Scientist: This site on PhaE, a poly(3-hydroxyalkanoate) polymerase subunit from Rhodospirillales, mixes greasy side chains with many acids and a few bases along its helices. How does a minibinder cover the grease while accommodating the charges?

The target is: MADLTLDVWQFVRLMVSMEDTLKSHGGGRGSAVKALYDKWEDLWVDLDAQLVDLGKHDMDAFADLMMEQEVVLEEVTKADRRVVAEQLEKVLRQIKARLLKLDDPQEVEDLSFERDELTLTIKSLKRD

The starting binder is: QDEDEDEEFEEAALRRKFIEFAGKFVFAMRRLEKAKEGGISAEEFEAKLEDLEEALDNLEAVVEASGNDTLQEMFDDYKEAFEALQ

The predicted pose of the binder on its target:
């Protein structure tokens, strides 16, 4: 077991992806994803409330939290890391699919940043 | 009871999807504001405004699906900030 550190925006995409998986009948059978989602749900609820509060009152602080802050996830097993990697690979596929449809160079640059950062994170999750 | 849990889950999921989209919109807004200070062309600025408007439409769709008054307030504020760029 070890700690896992994610950027806040990566954690948001992860938790949304797990929610989507849990809604799908064929989405990872539910048991492993459900267990991990439940493990982090309280943290997600707290972060969500913080993001909503900043989003209402301070758009710049909201953006800083999303893009520049980190979440530390404790007691992460190797099996947990595999589930996280699989979910982030799903997010990465969605980003790649959207990149194929984009025309604007600036949007391509922004989404390419997310693609590259997630690729590094997934590679790190699979190391060891 | 199962129906109540499904509605709470869907409502929370929509709120969280809004948060995801809002992050992308606000980040794009900040980048555009910085680019304007750096002197981008009017054509380039207008093209980026169109992209931001599309992002705003995505946020609006999530708000409408959620029926969440807090998200509506955030969207209205973000739309007002977008309109101030014009």
């Amino acid at each position: 077991m070890a700690d896992l550190t994610l950027d806040v925006w990566q954690f948001v995409r992860l938790m949304v992806s797990m929610e989507d998986t849990l809604k799908s009948h064929g989405g990872g059978r539910g048991s492993a994803v459900k267990a991990l989602y439940d493990k982090w749900e309280d943290l997600w609820v707290d972060l969500d409330a913080q993001l909503v509060d900043l989003g209402k009152h301070d758009m710049d602080a909201f953006a800083d939290l999303m893009m520049e802050q980190e979440v530390v996830l404790e007691e992460v097993t190797k099996a947990d890391r595999r589930v996280v990697a699989e979910q982030l690979e799903k997010v990465l596929r969605q980003i790649k699919a959207r990149l194929l449809k984009l025309d604007d160079p600036q949007e391509v640059e922004d989404l390419s940043f997310e693609r590259d950062e997630l690729t590094l994170t997934i590679k790190s999750l699979k190391r060891d | 009871q199962d129906e109540d849990e499904d509605e709470e889950f869907e409502e929370a999921a929509l709120r969280r999807k809004f948060i995801e989209f809002a992050g992308k919109f606000v980040f794009a807004m900040r980048r555009l504001e910085k680019a304007k200070e750096g002197g981008i062309s009017a054509e380039e600025f207008e093209a980026k405004l169109e992209d931001l408007e599309e992002a705003l439409d995505n946020l609006e769709a999530v708000v409408e699906a959620s029926g969440n008054d807090t998200l509506q307030e955030m969207f209205d504020d973000y739309k007002e900030a977008f309109e101030a760029l014009q």

Colleague: We can compare each round of replacements with the baseline, the best design so far. All the structures and binding effects are computed, and none is measured.

Scientist: The opening round combines R16P, R30N and D51H. Binder Arg16 touches target Glu19, Tyr37 and Trp44, Arg30 pairs with target Asp64, and Asp51 lies near the target's acidic Asp104 and Glu107. Gain, loss or neutral?

Colleague: A predicted loss, with no reliable placement on the target. Proline may disturb the first helix, and removing the arginines forfeits their salt bridges, but the effects can't be separated.

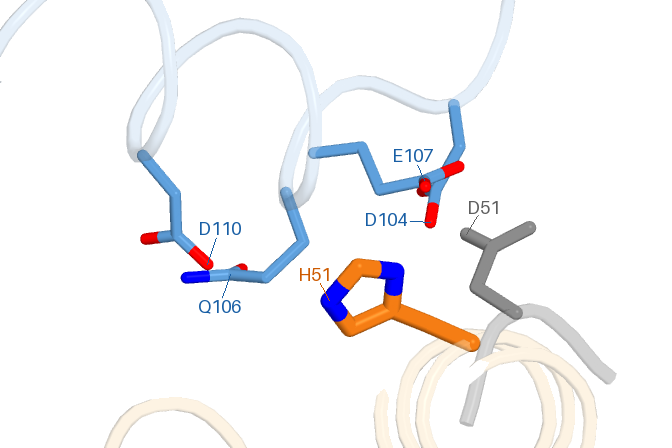
Binder replacement D51H near target Asp104, Gln106, Glu107 and Asp110, with the old side chain gray, the new one orange and target residues blue. Throughout, dashed lines are the polar contacts of just the one model drawn; only those that persist from model to model count as bonds in the text.

Scientist: Binder Glu20 forms a salt bridge with target Arg13. Does E20K disrupt association?

Colleague: Yes, in the prediction, and the binding arrangement becomes uncertain. The reversed charge probably turns attraction to Arg13 into repulsion.

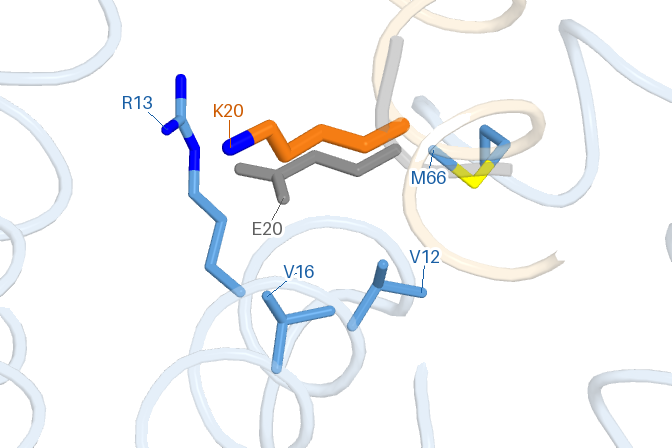
E20K beside target Val12, Arg13, Val16 and Met66.

Scientist: Binder Phe27 rests against target Met67. Is complex formation favoured or disfavoured by F27T?

Colleague: Neither, as modelled. Threonine only grazes target Ala63 and Met67. Elsewhere, binder Ala81 meets target Met59, while binder Lys17 loses its salt bridge to target Asp20. The ring seems dispensable.

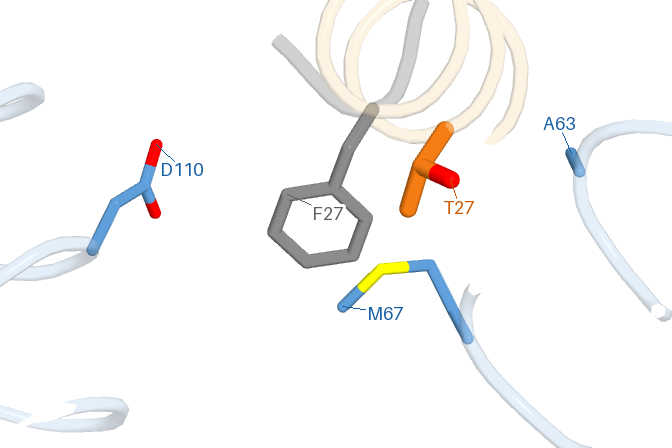
F27T with target Ala63, Met67 and Asp110.

Scientist: Binder Glu10 just brushes target Lys23. What would you expect from E10K?

Colleague: Expect weaker binding, with no dependable model of the complex. Repulsion between the lysines is plausible, though so faint an original contact hardly explains the result.

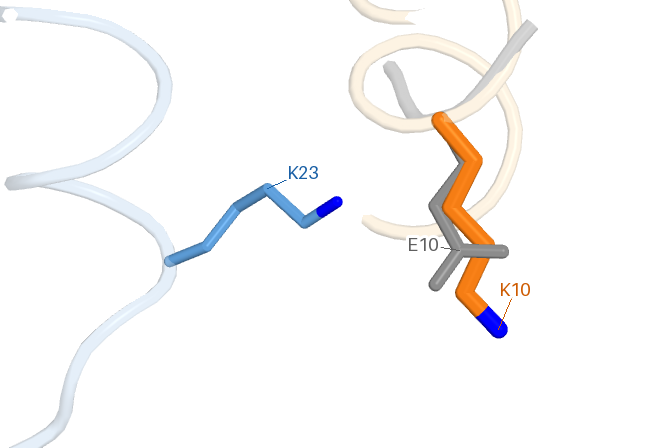
E10K near target Lys23, with the variant laid onto the earlier design's pose.

Scientist: Take R16Y, E73D and D77Q together. Binder Arg16 bridges to target Glu19 and hydrogen-bonds to Tyr37. Binder Glu73 pairs with target Lys56, which Asp77 skims. Does this variant bind less well than the baseline?

Colleague: Yes, less well by prediction, and its position is unresolved. Tyrosine may fit arginine's polar surroundings poorly, but the other replacements could contribute.

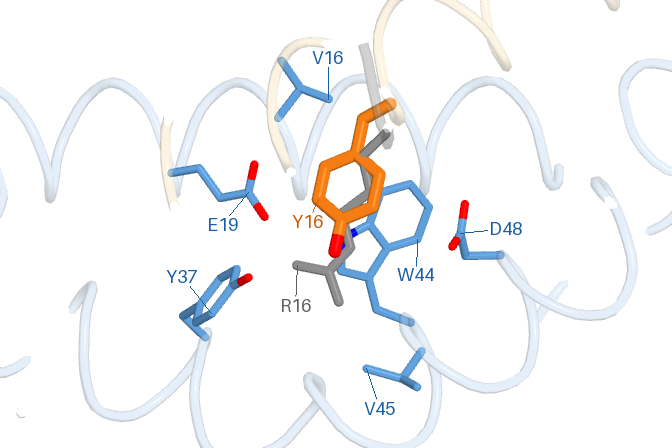
R16Y among target Val16, Glu19, Tyr37, Trp44, Val45 and Asp48.

Scientist: Binder Phe27 still leans on target Met67. My claim is that F27M makes a better binder. Agree or disagree?

Colleague: Agree, it is predicted to bind far better and becomes the baseline. Met27 nestles against both target Ala63 and Met67. Its flexible chain may fit where a rigid ring is awkward and threonine too short. Farther off, binder Phe9 gains target Tyr37, Ala13 gains target Glu19, and Arg16 bridges to target Asp48, although binder Val26 and Lys48 lose some packing.

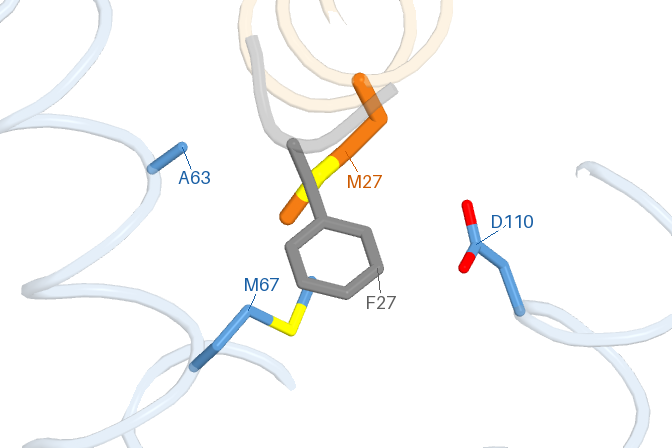
F27M with target Ala63, Met67 and Asp110.

Scientist: Binder Glu73 has that salt bridge to target Lys56. How would you label E73D alone: gain, loss or neutral?

Colleague: Neutral in the prediction, so the baseline stays. The shorter aspartate scarcely reaches Lys56, suggesting that this bridge contributes little.

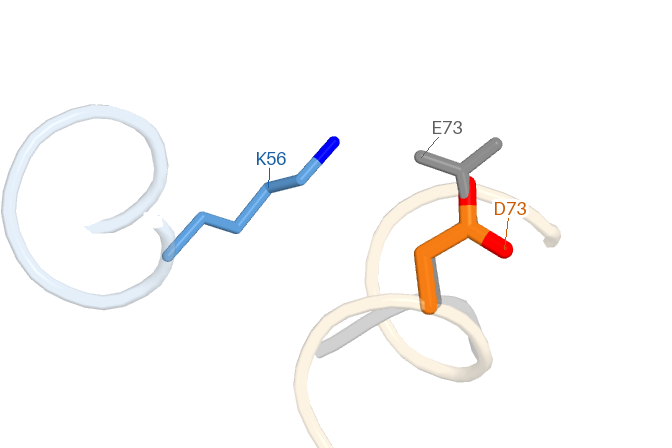
E73D beside target Lys56.

Scientist: Next come D69P, M74L and A81I. Binder Asp69 has no lasting target contact, Met74 lies against target Gly55, Lys56 and Phe62, and Ala81 grazes target Met59. Do they disrupt association?

Colleague: No, predicted association is about the same. Pro69 stays clear, Leu74 keeps Gly55 and Lys56 but loses Phe62, and Ile81 still only grazes Met59. The third helix apparently tolerates this combination without profiting from it.

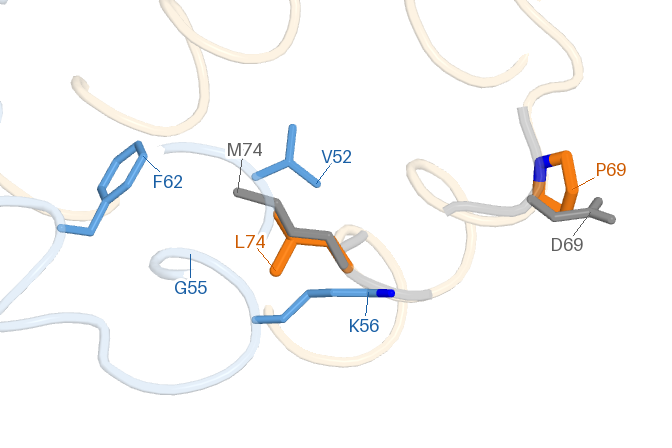
M74L and D69P, with target Val52, Gly55, Lys56 and Phe62.

Scientist: Consider R16Y, L71I and Y78W. Binder Arg16 now bridges target Glu19 and Asp48, and Leu71 touches target Val52. Binder Tyr78 contacts target Met59 and hydrogen-bonds to the backbone of Gly55. Is the complex favoured or disfavoured?

Colleague: Strongly disfavoured in the prediction, with no trustworthy binding arrangement. Tryptophan lacks the hydroxyl that probably makes the backbone bond. Tyr16 appears in another losing combination, which casts suspicion on it without isolating it.

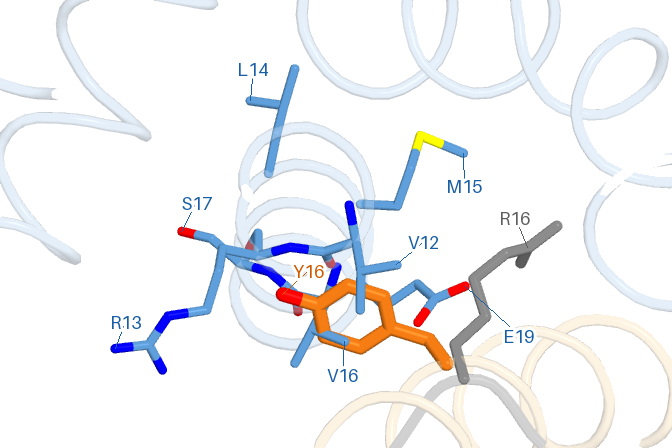
R16Y laid onto the earlier design's pose, with target Val12, Arg13, Leu14, Met15, Val16, Ser17 and Glu19.

Scientist: Binder Ala12 lightly touches target Glu19, Tyr37 and Glu41. What do you expect of A12H?

Colleague: Expect roughly unchanged binding. His12 reaches Glu41 and hydrogen-bonds to it, but a bond at the interface's edge may merely replace one with water.

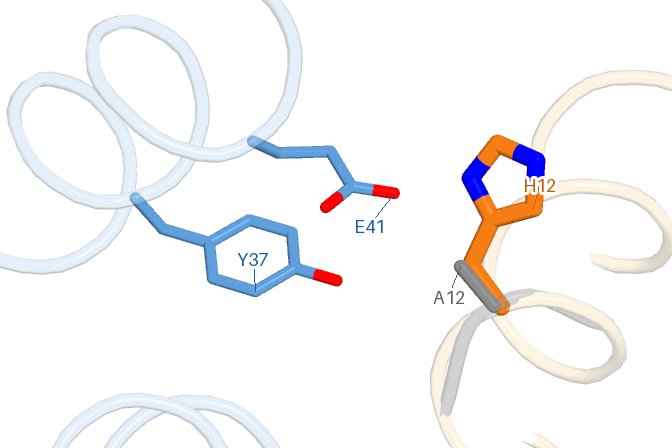
A12H near target Tyr37 and Glu41.

Scientist: Now F9Y, E20I and R30W. Binder Phe9 sits against target Glu19, Leu22, Lys23 and Tyr37. Glu20 pairs with target Arg13 and touches Trp9 and Val16, while Arg30 bridges target Asp60 and Asp64. Does this bind less well?

Colleague: Yes, it is predicted to bind far less well, and no convincing placement emerges. Isoleucine and tryptophan cannot keep those salt bridges, a plausible cause. The added hydroxyl at binder position 9 can't be judged separately.

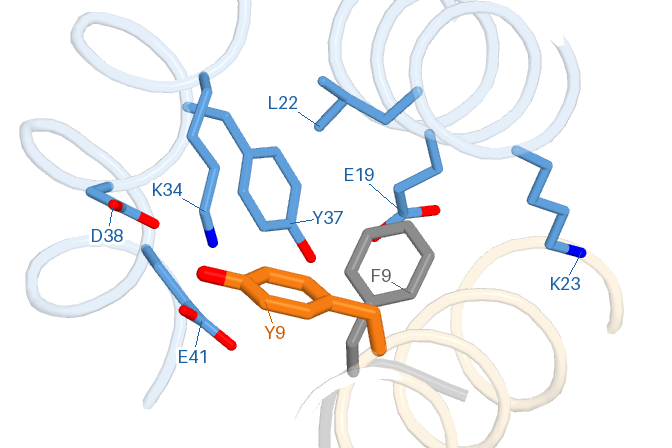
F9Y laid onto the earlier design's pose, with target Glu19, Leu22, Lys23, Lys34, Tyr37, Asp38 and Glu41.

Scientist: Another round combines R16H, K24F and M29Y. Binder Arg16 bridges target Glu19 and Asp48, Lys24 touches target Trp9 near the like-charged Arg13, and Met29 has no consistent contact. I claim a better binder. Agree?

Colleague: Agree, it is predicted to bind better and becomes the baseline. His16 hydrogen-bonds to target Glu19, Trp44 and Asp48, so a compact polar ring can apparently stand in for arginine. Phe24 keeps the Trp9 contact without a positive charge beside Arg13, and Tyr29 reaches target Met59. Any of these could help, and none can take sole credit.

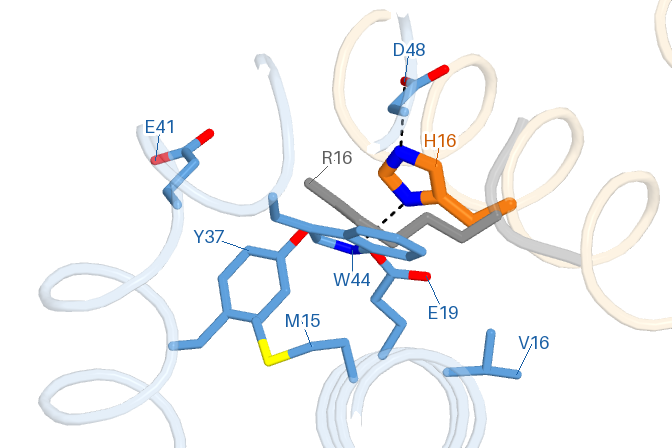
R16H among target Met15, Val16, Glu19, Tyr37, Glu41, Trp44 and Asp48.

Scientist: Binder Asp77 makes only glancing contact with target Lys56. Is D77K a gain, a loss or neutral?

Colleague: Predicted neutral. Lys77 lies along Lys56, and binder Met74 adds contacts with target Val52 and Phe62. Flexible lysines can hold their charges apart, which may make this reversal tolerable.

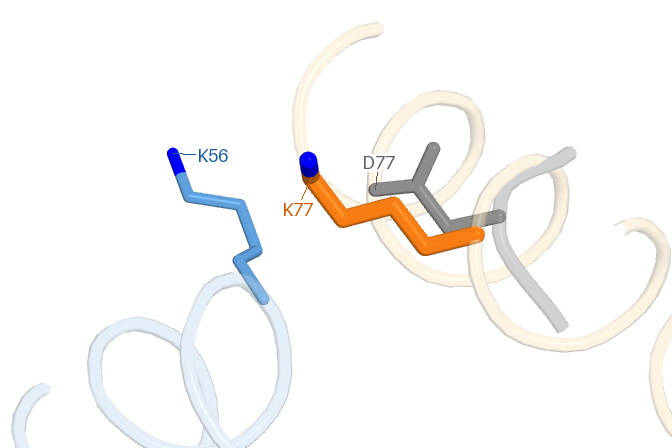
D77K beside target Lys56.

Scientist: Take F24R, E44P and T70L. Binder Phe24 touches target Trp9, Glu44 brushes target Gln106, and Thr70 meets target Lys56. Is association disrupted?

Colleague: Yes, severely, according to the prediction. Arg24 keeps Trp9 and bridges to target Glu114, but returns a positive charge beside Arg13. Pro44 has no stable contact, while Leu70 adds target Val52. Binder His16 loses its hydrogen bond to target Asp48, and binder Phe25 and Arg31 lose packing. Repulsion or a proline-distorted second helix could be responsible.

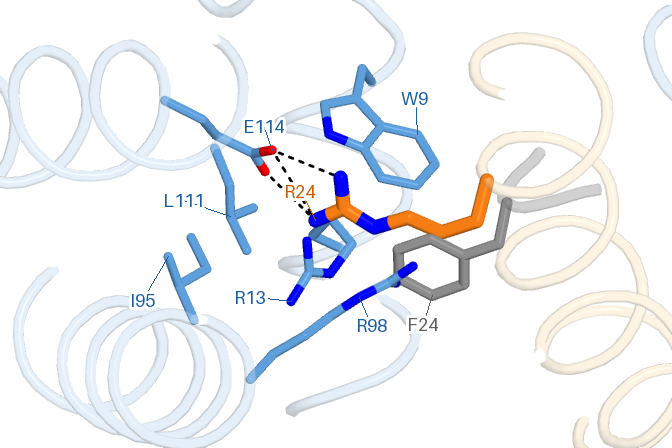
F24R with target Trp9, Arg13, Ile95, Arg98, Leu111 and Glu114.

Scientist: Binder Glu50 has no regular contact with the target. Does E50K favour or disfavour the complex?

Colleague: Neither, as computed. Lys50 also stays clear of the target, presumably why its charge matters little.

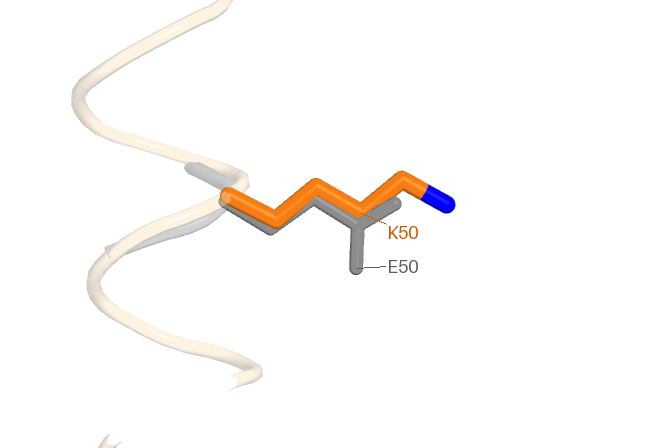
E50K, with no target residue close enough to be drawn.

Scientist: In this baseline, binder Ala12 has no persistent target contact. What would you expect from A12K?

Colleague: Expect much the same binding. Lys12 forms a salt bridge with target Glu41, while binder Ala13 loses contact with target Glu19. As with histidine here, reaching Glu41 seems to bring little net benefit.

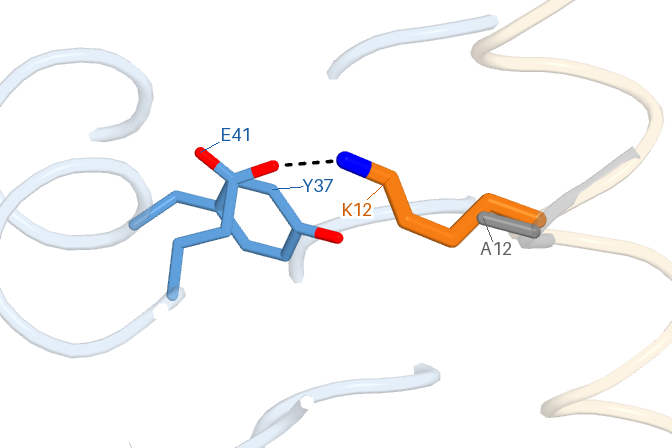
A12K near target Tyr37 and Glu41.

Scientist: Which design comes out best overall?

Colleague: The one carrying F27M, R16H, K24F and M29Y. It is predicted to bind far better than the start, with a confidently modelled interface.

Its sequence is: QDEDEDEEFEEAALRHKFIEFAGFFVMAYRRLEKAKEGGISAEEFEAKLEDLEEALDNLEAVVEASGNDTLQEMFDDYKEAFEALQ

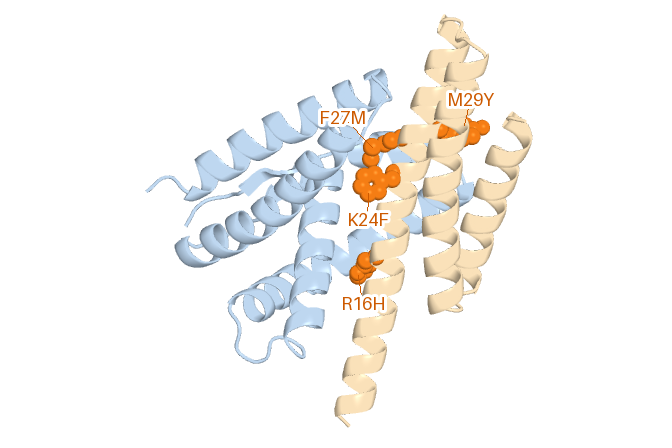
The whole final complex, with the target pale blue, the binder pale orange and side chains that differ from the start as orange spheres.

Scientist: So what does this target want from a binder?

Colleague: The predictions favour a first helix that matches both grease and charge. The clearest preferences are flexible methionine at binder position 27, against target Met67 and Trp9, and an acid at 20, facing target Arg13. Keeping Glu10 near target Lys23 is also favoured. As a set, the predictions support hydrogen-bonding His16 among the target's acids, uncharged Phe24 on target Trp9, and Tyr29 on target Met59.

The modelled interface also rests on binder Phe9, Ile19, Phe25 and Val26 for hydrophobic packing, and on Tyr78 for its bond to the backbone of target Gly55. Binder Arg15, Lys17, Arg30, Arg31 and Lys48 meet target acids, though none is tested alone.

The predictions argue against lysine at binder positions 10 and 20. Less certainly, they discourage proline or tyrosine at 16, arginine at 24, and giving up Arg30. The replacements tried at 12, 50, 73 and 77 change predicted binding little on their own, so an extra polar contact at the edge need not make a better design.